# Side-chain replacements in a nanobody designed against L-rhamnose mutarotase

The target is L-rhamnose mutarotase from Bacteroidota, possibly a single domain of it: MKRILQFTIICLTAVISNACQRETVQFDEYVFAIQLVNDPIKIQEYIAHHKTVWPEVEAGFRKAGYTSIRLYRFENYVTMVIKVPRGTDIRKIATNEALNTEKIKAWNKLMATYQQGLPGAGTWVAMDKLYEFQNPK

The starting binder is a nanobody (VHH): QVQLVESGGGLVQPGGSLRLSCAASRSISSFLLMGWYRQAPGKERESVASHLRDQPPEYADSVKGRFTISRDNAKNTVYLQMNSLKPEDTAVYYCTTLDPINIGMSWGQGTQVTVSS

The site combines a hydrophobic surface (target Tyr30, Phe32, Met80, Ile90 and Trp124), a helical stretch bearing Arg91, and a loop that offers backbone groups and the acidic Asp128. Both chains are numbered sequentially, without an antibody scheme. All structures and changes in binding are computed, not measured. Each candidate derives from the best design so far, called the parent.

## CDR2 and CDR3 along the target loop

The binder with M34V/D54N/D99N/I103P is predicted to be a hit comparable to the parent, which is retained. Binder Asn54 exchanges a like-charge approach to target Asp128 for a hydrogen bond, while Pro103 keeps target Leu99 but loses Ile104. Binder Asn99 only grazes target Trp124, and position 34 makes no steady contact. Gains and losses may cancel.

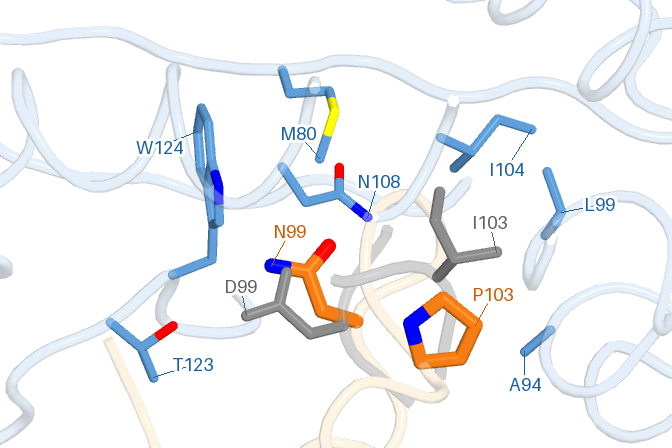
I103P and D99N near target Leu99, Ile104, Thr123 and Trp124, with old side chains gray, new ones orange and target residues blue. Only one of the repeated predictions is pictured each time, with dashes for its possible hydrogen bonds; a bond that most other predictions lack is treated as absent in the text.

According to the structural model, R53K leaves binding essentially unaffected, and the parent stands. In CDR2, lysine preserves the salt bridge to target Asp128 but gives up arginine's packing and backbone hydrogen bond at target Ala126. The charge pair therefore seems to be what matters most here.

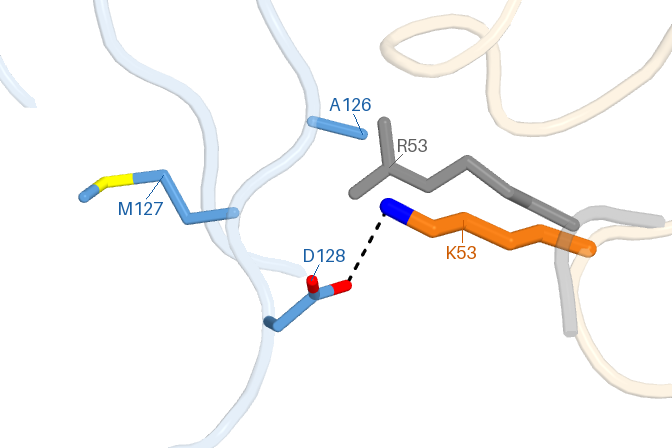
R53K beside target Ala126, Met127 and Asp128.

Owing to Q55R/P100I/I101P/I103Y, the modelled complex strengthens greatly, and this candidate becomes the parent. The pose shifts, and binder Arg55 forms a salt bridge to target Asp28 where glutamine had no steady partner. In CDR3, Ile100 adds target Trp124 to proline's contacts with Phe32 and Met80. Binder position 101 moves from target Met80 and Trp124 to Tyr66, Ile90 and Ala94. Binder Tyr103 leaves target Leu99 and Ile104 to lie against Asn108 and Trp124, hydrogen-bonding to the latter. CDR3 plausibly fits the hydrophobic surface better, although no single replacement can be credited.

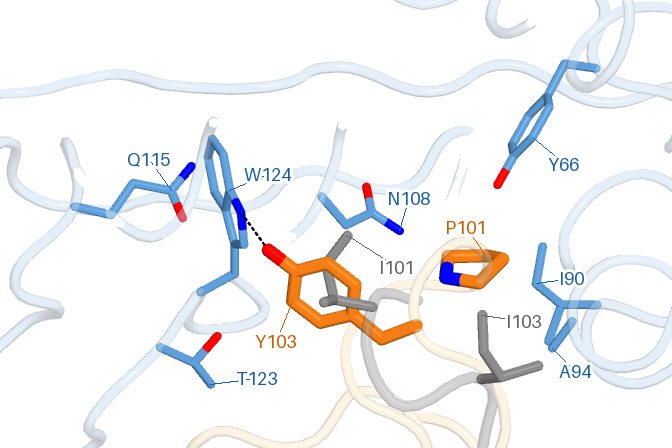
I101P and I103Y among target Tyr66, Ile90, Ala94, Asn108 and Trp124, with the old binder laid onto the new pose.

## The hydrophobic surface and its rim

If we introduce L32Y, we see much looser predicted binding. Leu32 of CDR1 rests against target Tyr30, Phe32 and Ile90, whereas tyrosine keeps only Tyr30 of these and reaches Ala126. The pose shifts, and binder Leu52 loses target Tyr30. The larger, more polar ring probably fits poorly in the space leucine fills.

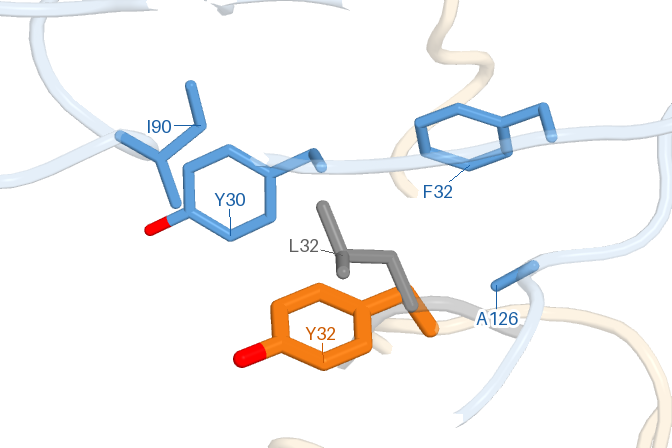
L32Y near target Tyr30, Phe32, Ile90 and Ala126.

The binder with S50L/Y103F is a weaker predicted hit than the parent. Leu50 in CDR2 packs against target Arg91, which serine hardly reached. Binder Phe103 leaves target Asn108 and Trp124 for Phe61, Ile69 and Met80, and the hydrogen bond is lost. The tyrosine hydroxyl may help position the ring, though S50L could share the blame.

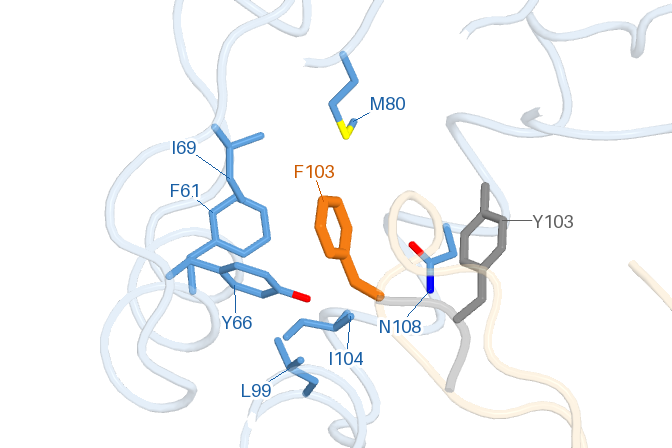
Y103F among target Phe61, Ile69, Met80 and Asn108.

According to the model, L52I/D54N/P101I/Y103P sharply decreases binding. Binder Ile101 returns to target Met80 and Trp124, while its neighbour Ile100 loses Trp124. Binder Pro103, with neither aromatic ring nor hydroxyl, meets only target Leu99. In CDR2, Ile52 loosens the contact with target Tyr30, and Asn54 removes the like-charge pairing with target Asp128. Any electrostatic relief appears outweighed by the disturbed packing.

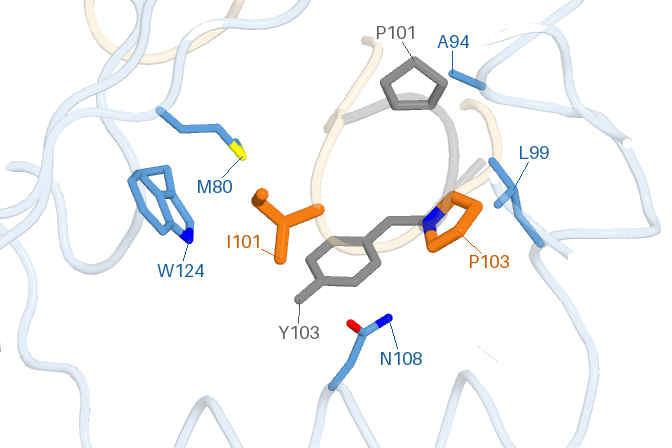
P101I and Y103P near target Met80, Leu99, Asn108 and Trp124, with the old binder laid onto the new pose.

With I100P/P101I/N102F/Y103P, the predicted complex weakens greatly. The replacements rewrite the CDR3 segment that covers target Phe32, Met80, Tyr66 and Trp124 in the parent. Relocating prolines could reshape this loop, but the binder cannot be placed reliably, so no new contacts are available to explain the loss.

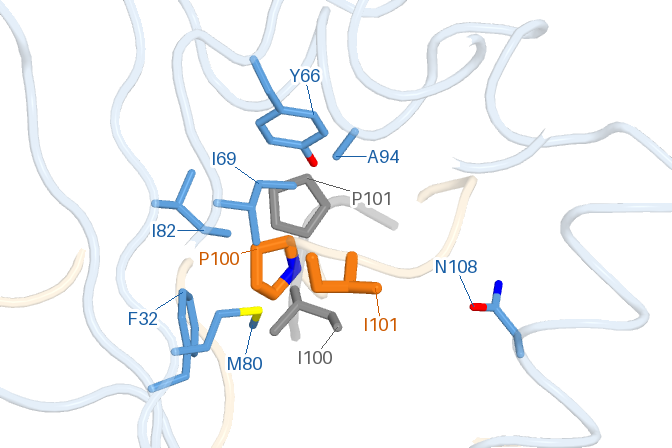
P101I and I100P with target Phe32, Tyr66, Met80 and Ala94.

Introducing S30Y/R53K/D54R/R55Y gives much looser computed binding. The binder's new Tyr30 keeps serine's backbone hydrogen bond to target Ala126, and Lys53 still pairs with target Asp128. Binder Arg54 touches that aspartate without forming a salt bridge, and Tyr55 forfeits the bridge to target Asp28. As the pose shifts, binder Leu32 and Pro101 both lose target Ile90, suggesting that changes at the rim can unsettle the centre.

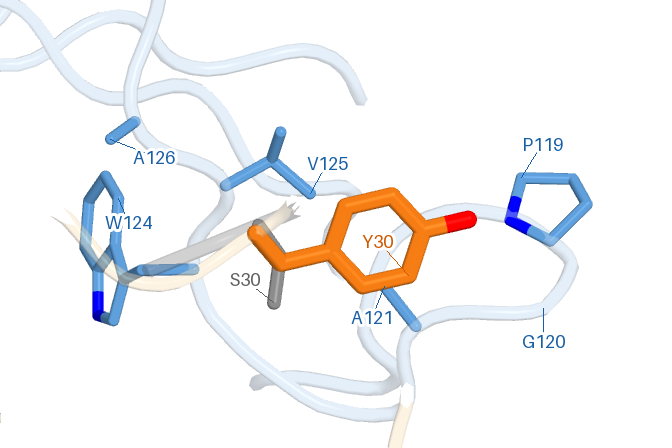
S30Y beside target Ala121, Val125 and Ala126.

The binder with L32I/S50L/L52N/I100R is predicted to be a far weaker hit than the parent. No trustworthy pose emerges, so the cause is uncertain. The parent's Leu32, Leu52 and Ile100 all lie on the hydrophobic surface, and placing a charged arginine against target Phe32, Met80 and Trp124 would probably be costly.

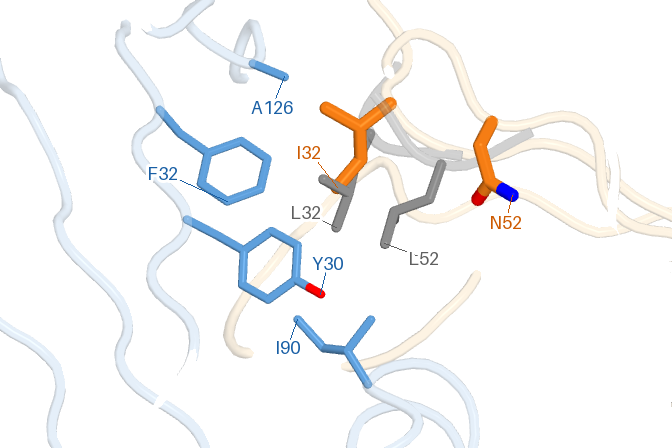
L32I and L52N with target Tyr30, Phe32, Ile90 and Ala126.

## Polar positions in CDR3

According to the structural model, D99N increases binding, and it is carried forward. Binder Asp99 only brushes target Phe32 and Thr123, whereas Asn99 hydrogen-bonds to the backbone of target Trp124. Binder Arg26 also regains a hydrogen bond to the target's Gly122 backbone. An amide can donate a hydrogen bond where a carboxylate cannot, which may explain the gain. The first candidate included D99N without net benefit, so its value may depend on the surrounding loop.

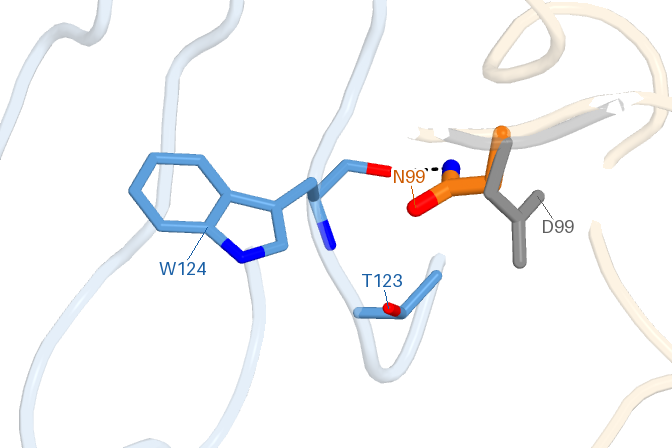
D99N beside target Thr123 and Trp124.

Owing to L52N/N102G, the complex is expected to weaken. Binder Asn52 substitutes a hydrogen bond for leucine's packing against target Tyr30. Binder Gly102 retains a backbone hydrogen bond to target Tyr66, but loses both the side-chain bond to that residue and the backbone bond to target Asn108. Reduced packing and a more flexible CDR3 could each contribute.

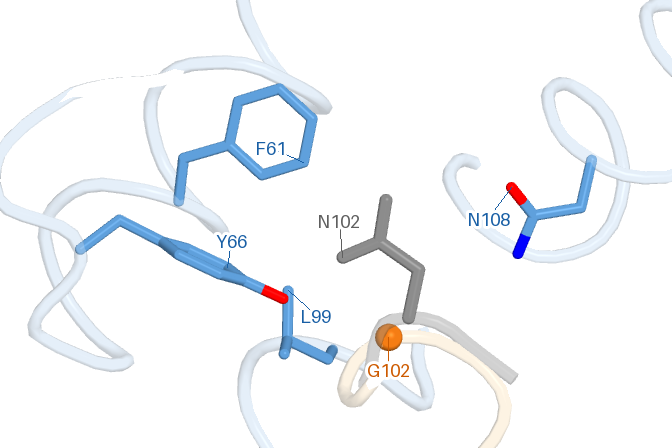
N102G near target Phe61, Tyr66, Leu99 and Asn108.

## CDR1 and the neighbouring loops

If we introduce L32H, modelled binding becomes much looser. Histidine abandons target Tyr30, Phe32 and Ile90 and merely skims Thr123. In the shifted pose, binder Ser30 also loses its backbone pairing with target Ala126. Together with L32Y, this suggests that the position suits leucine much better than a ring bearing polar groups.

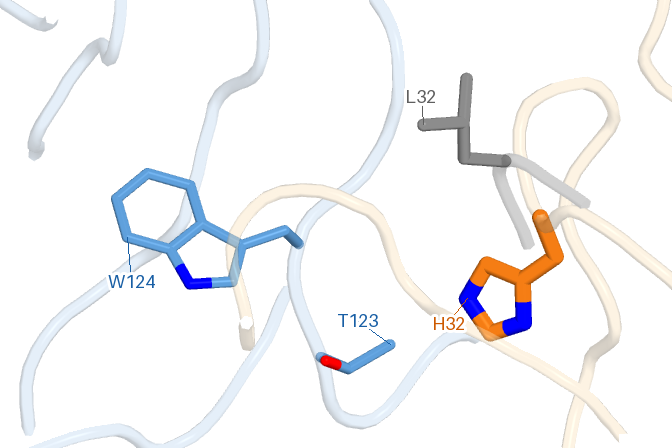
L32H near target Thr123 and Trp124, with the old binder laid onto the new pose.

The binder with L33W is a predicted hit on a par with the parent and is not adopted. Both side chains lie against target Arg91, which binder Leu98 now also contacts. The larger ring appears to be accommodated without adding anything useful.

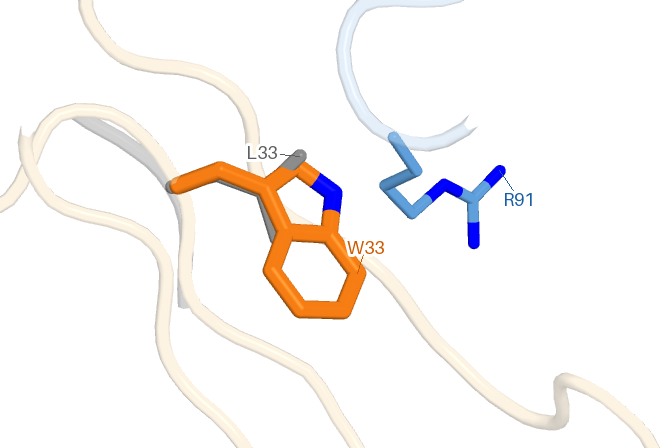
L33W beside target Arg91.

In the structural model, M34V/R53K increases binding, giving a new parent. Binder Lys53 keeps arginine's packing and its salt bridge to target Asp128, and position 34 still has no steady target contact. Binder Leu98 gains packing against target Arg91. The contacts explain little here, especially as both replacements appeared earlier in candidates that brought no gain. A subtle adjustment within the nanobody is possible.

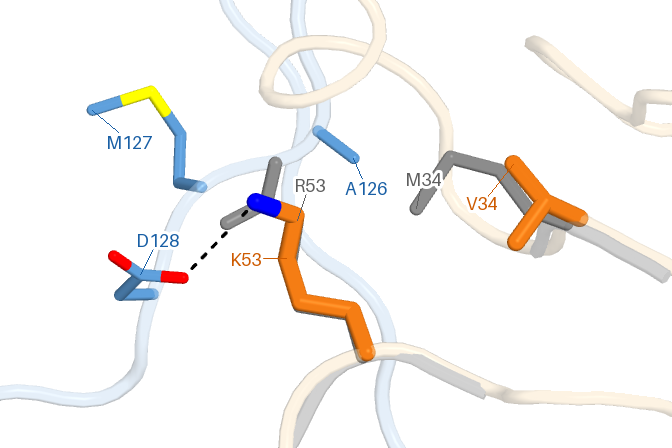
R53K and M34V with target Ala126, Met127 and Asp128.

Owing to S30D/F31M/Y103R/G104N, the computed complex weakens. The CDR1 contacts persist, and binder position 104 loses only a glancing contact. Binder Arg103, however, settles on target Leu99, giving up tyrosine's packing against Asn108 and Trp124 and its hydrogen bond, which in this parent goes to target Gln115. Binder Ile100 also trades target Met80 and Trp124 for Tyr30 and Tyr66, making CDR3 the likelier source of the loss.

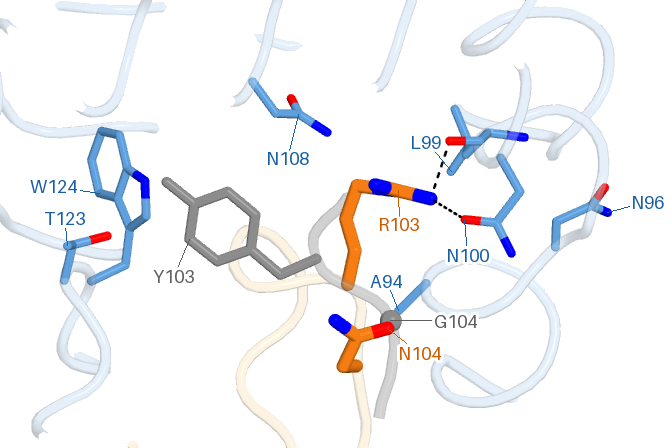
Y103R and G104N near target Ala94, Leu99, Asn108 and Trp124.

On introducing S29E/F31V, we see predicted binding hold about steady, and the parent is kept. Both CDR1 positions originally make only marginal contact with target Ala126. Binder Val31 does the same, while Glu29 brings a negative charge near target Asp128 without an evident net penalty.

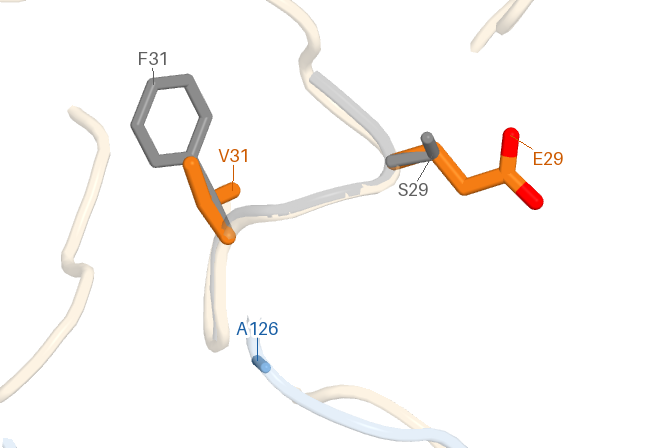
S29E and F31V beside target Ala126.

## The interface as a whole

The best design carries M34V/R53K/Q55R/D99N/P100I/I101P/I103Y. It is predicted to bind far better than the starting nanobody, and its interface is modelled with confidence.

Its sequence is: QVQLVESGGGLVQPGGSLRLSCAASRSISSFLLVGWYRQAPGKERESVASHLKDRPPEYADSVKGRFTISRDNAKNTVYLQMNSLKPEDTAVYYCTTLNIPNYGMSWGQGTQVTVSS

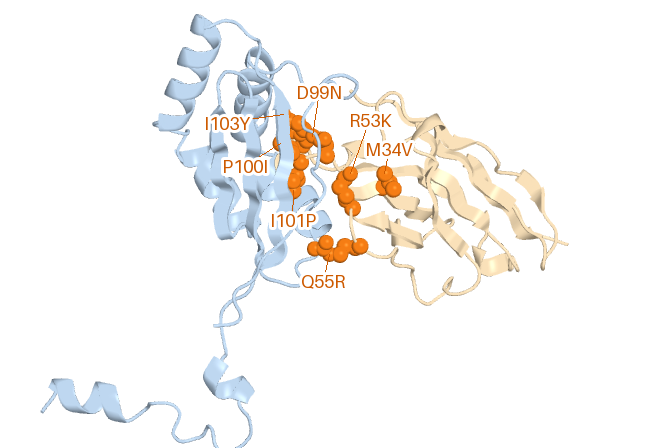
The whole final complex, with the target pale blue, the binder pale orange and side chains that differ from the start as orange spheres.

The predictions favor a closely fitted hydrophobic centre. Binder Leu32 covers target Tyr30, Phe32 and Ile90, with binder Leu52 alongside. In CDR3, Ile100 meets target Phe32, Met80 and Trp124, and Pro101 meets target Tyr66, Ile82, Ile90 and Ala94. Binder Tyr103 supplies a ring against target Asn108 and Trp124 and a hydrogen bond to Gln115. These CDR3 residues are supported as a group, together with binder Arg55, whose salt bridge is not among the final contacts.

Around this centre, the predictions favor an amide at binder position 99 for the target's Trp124 backbone, Asn102 facing target Tyr66, a positive charge at 53 for target Asp128, and backbone pairing between position 30 and target Ala126. Binder positions 29, 31 and 33 tolerate some variation. The clearest thing to avoid is tyrosine or histidine at binder position 32. Combinations that remove Leu52 or Tyr103, or move the proline away from position 101, are also consistently predicted to bind less well.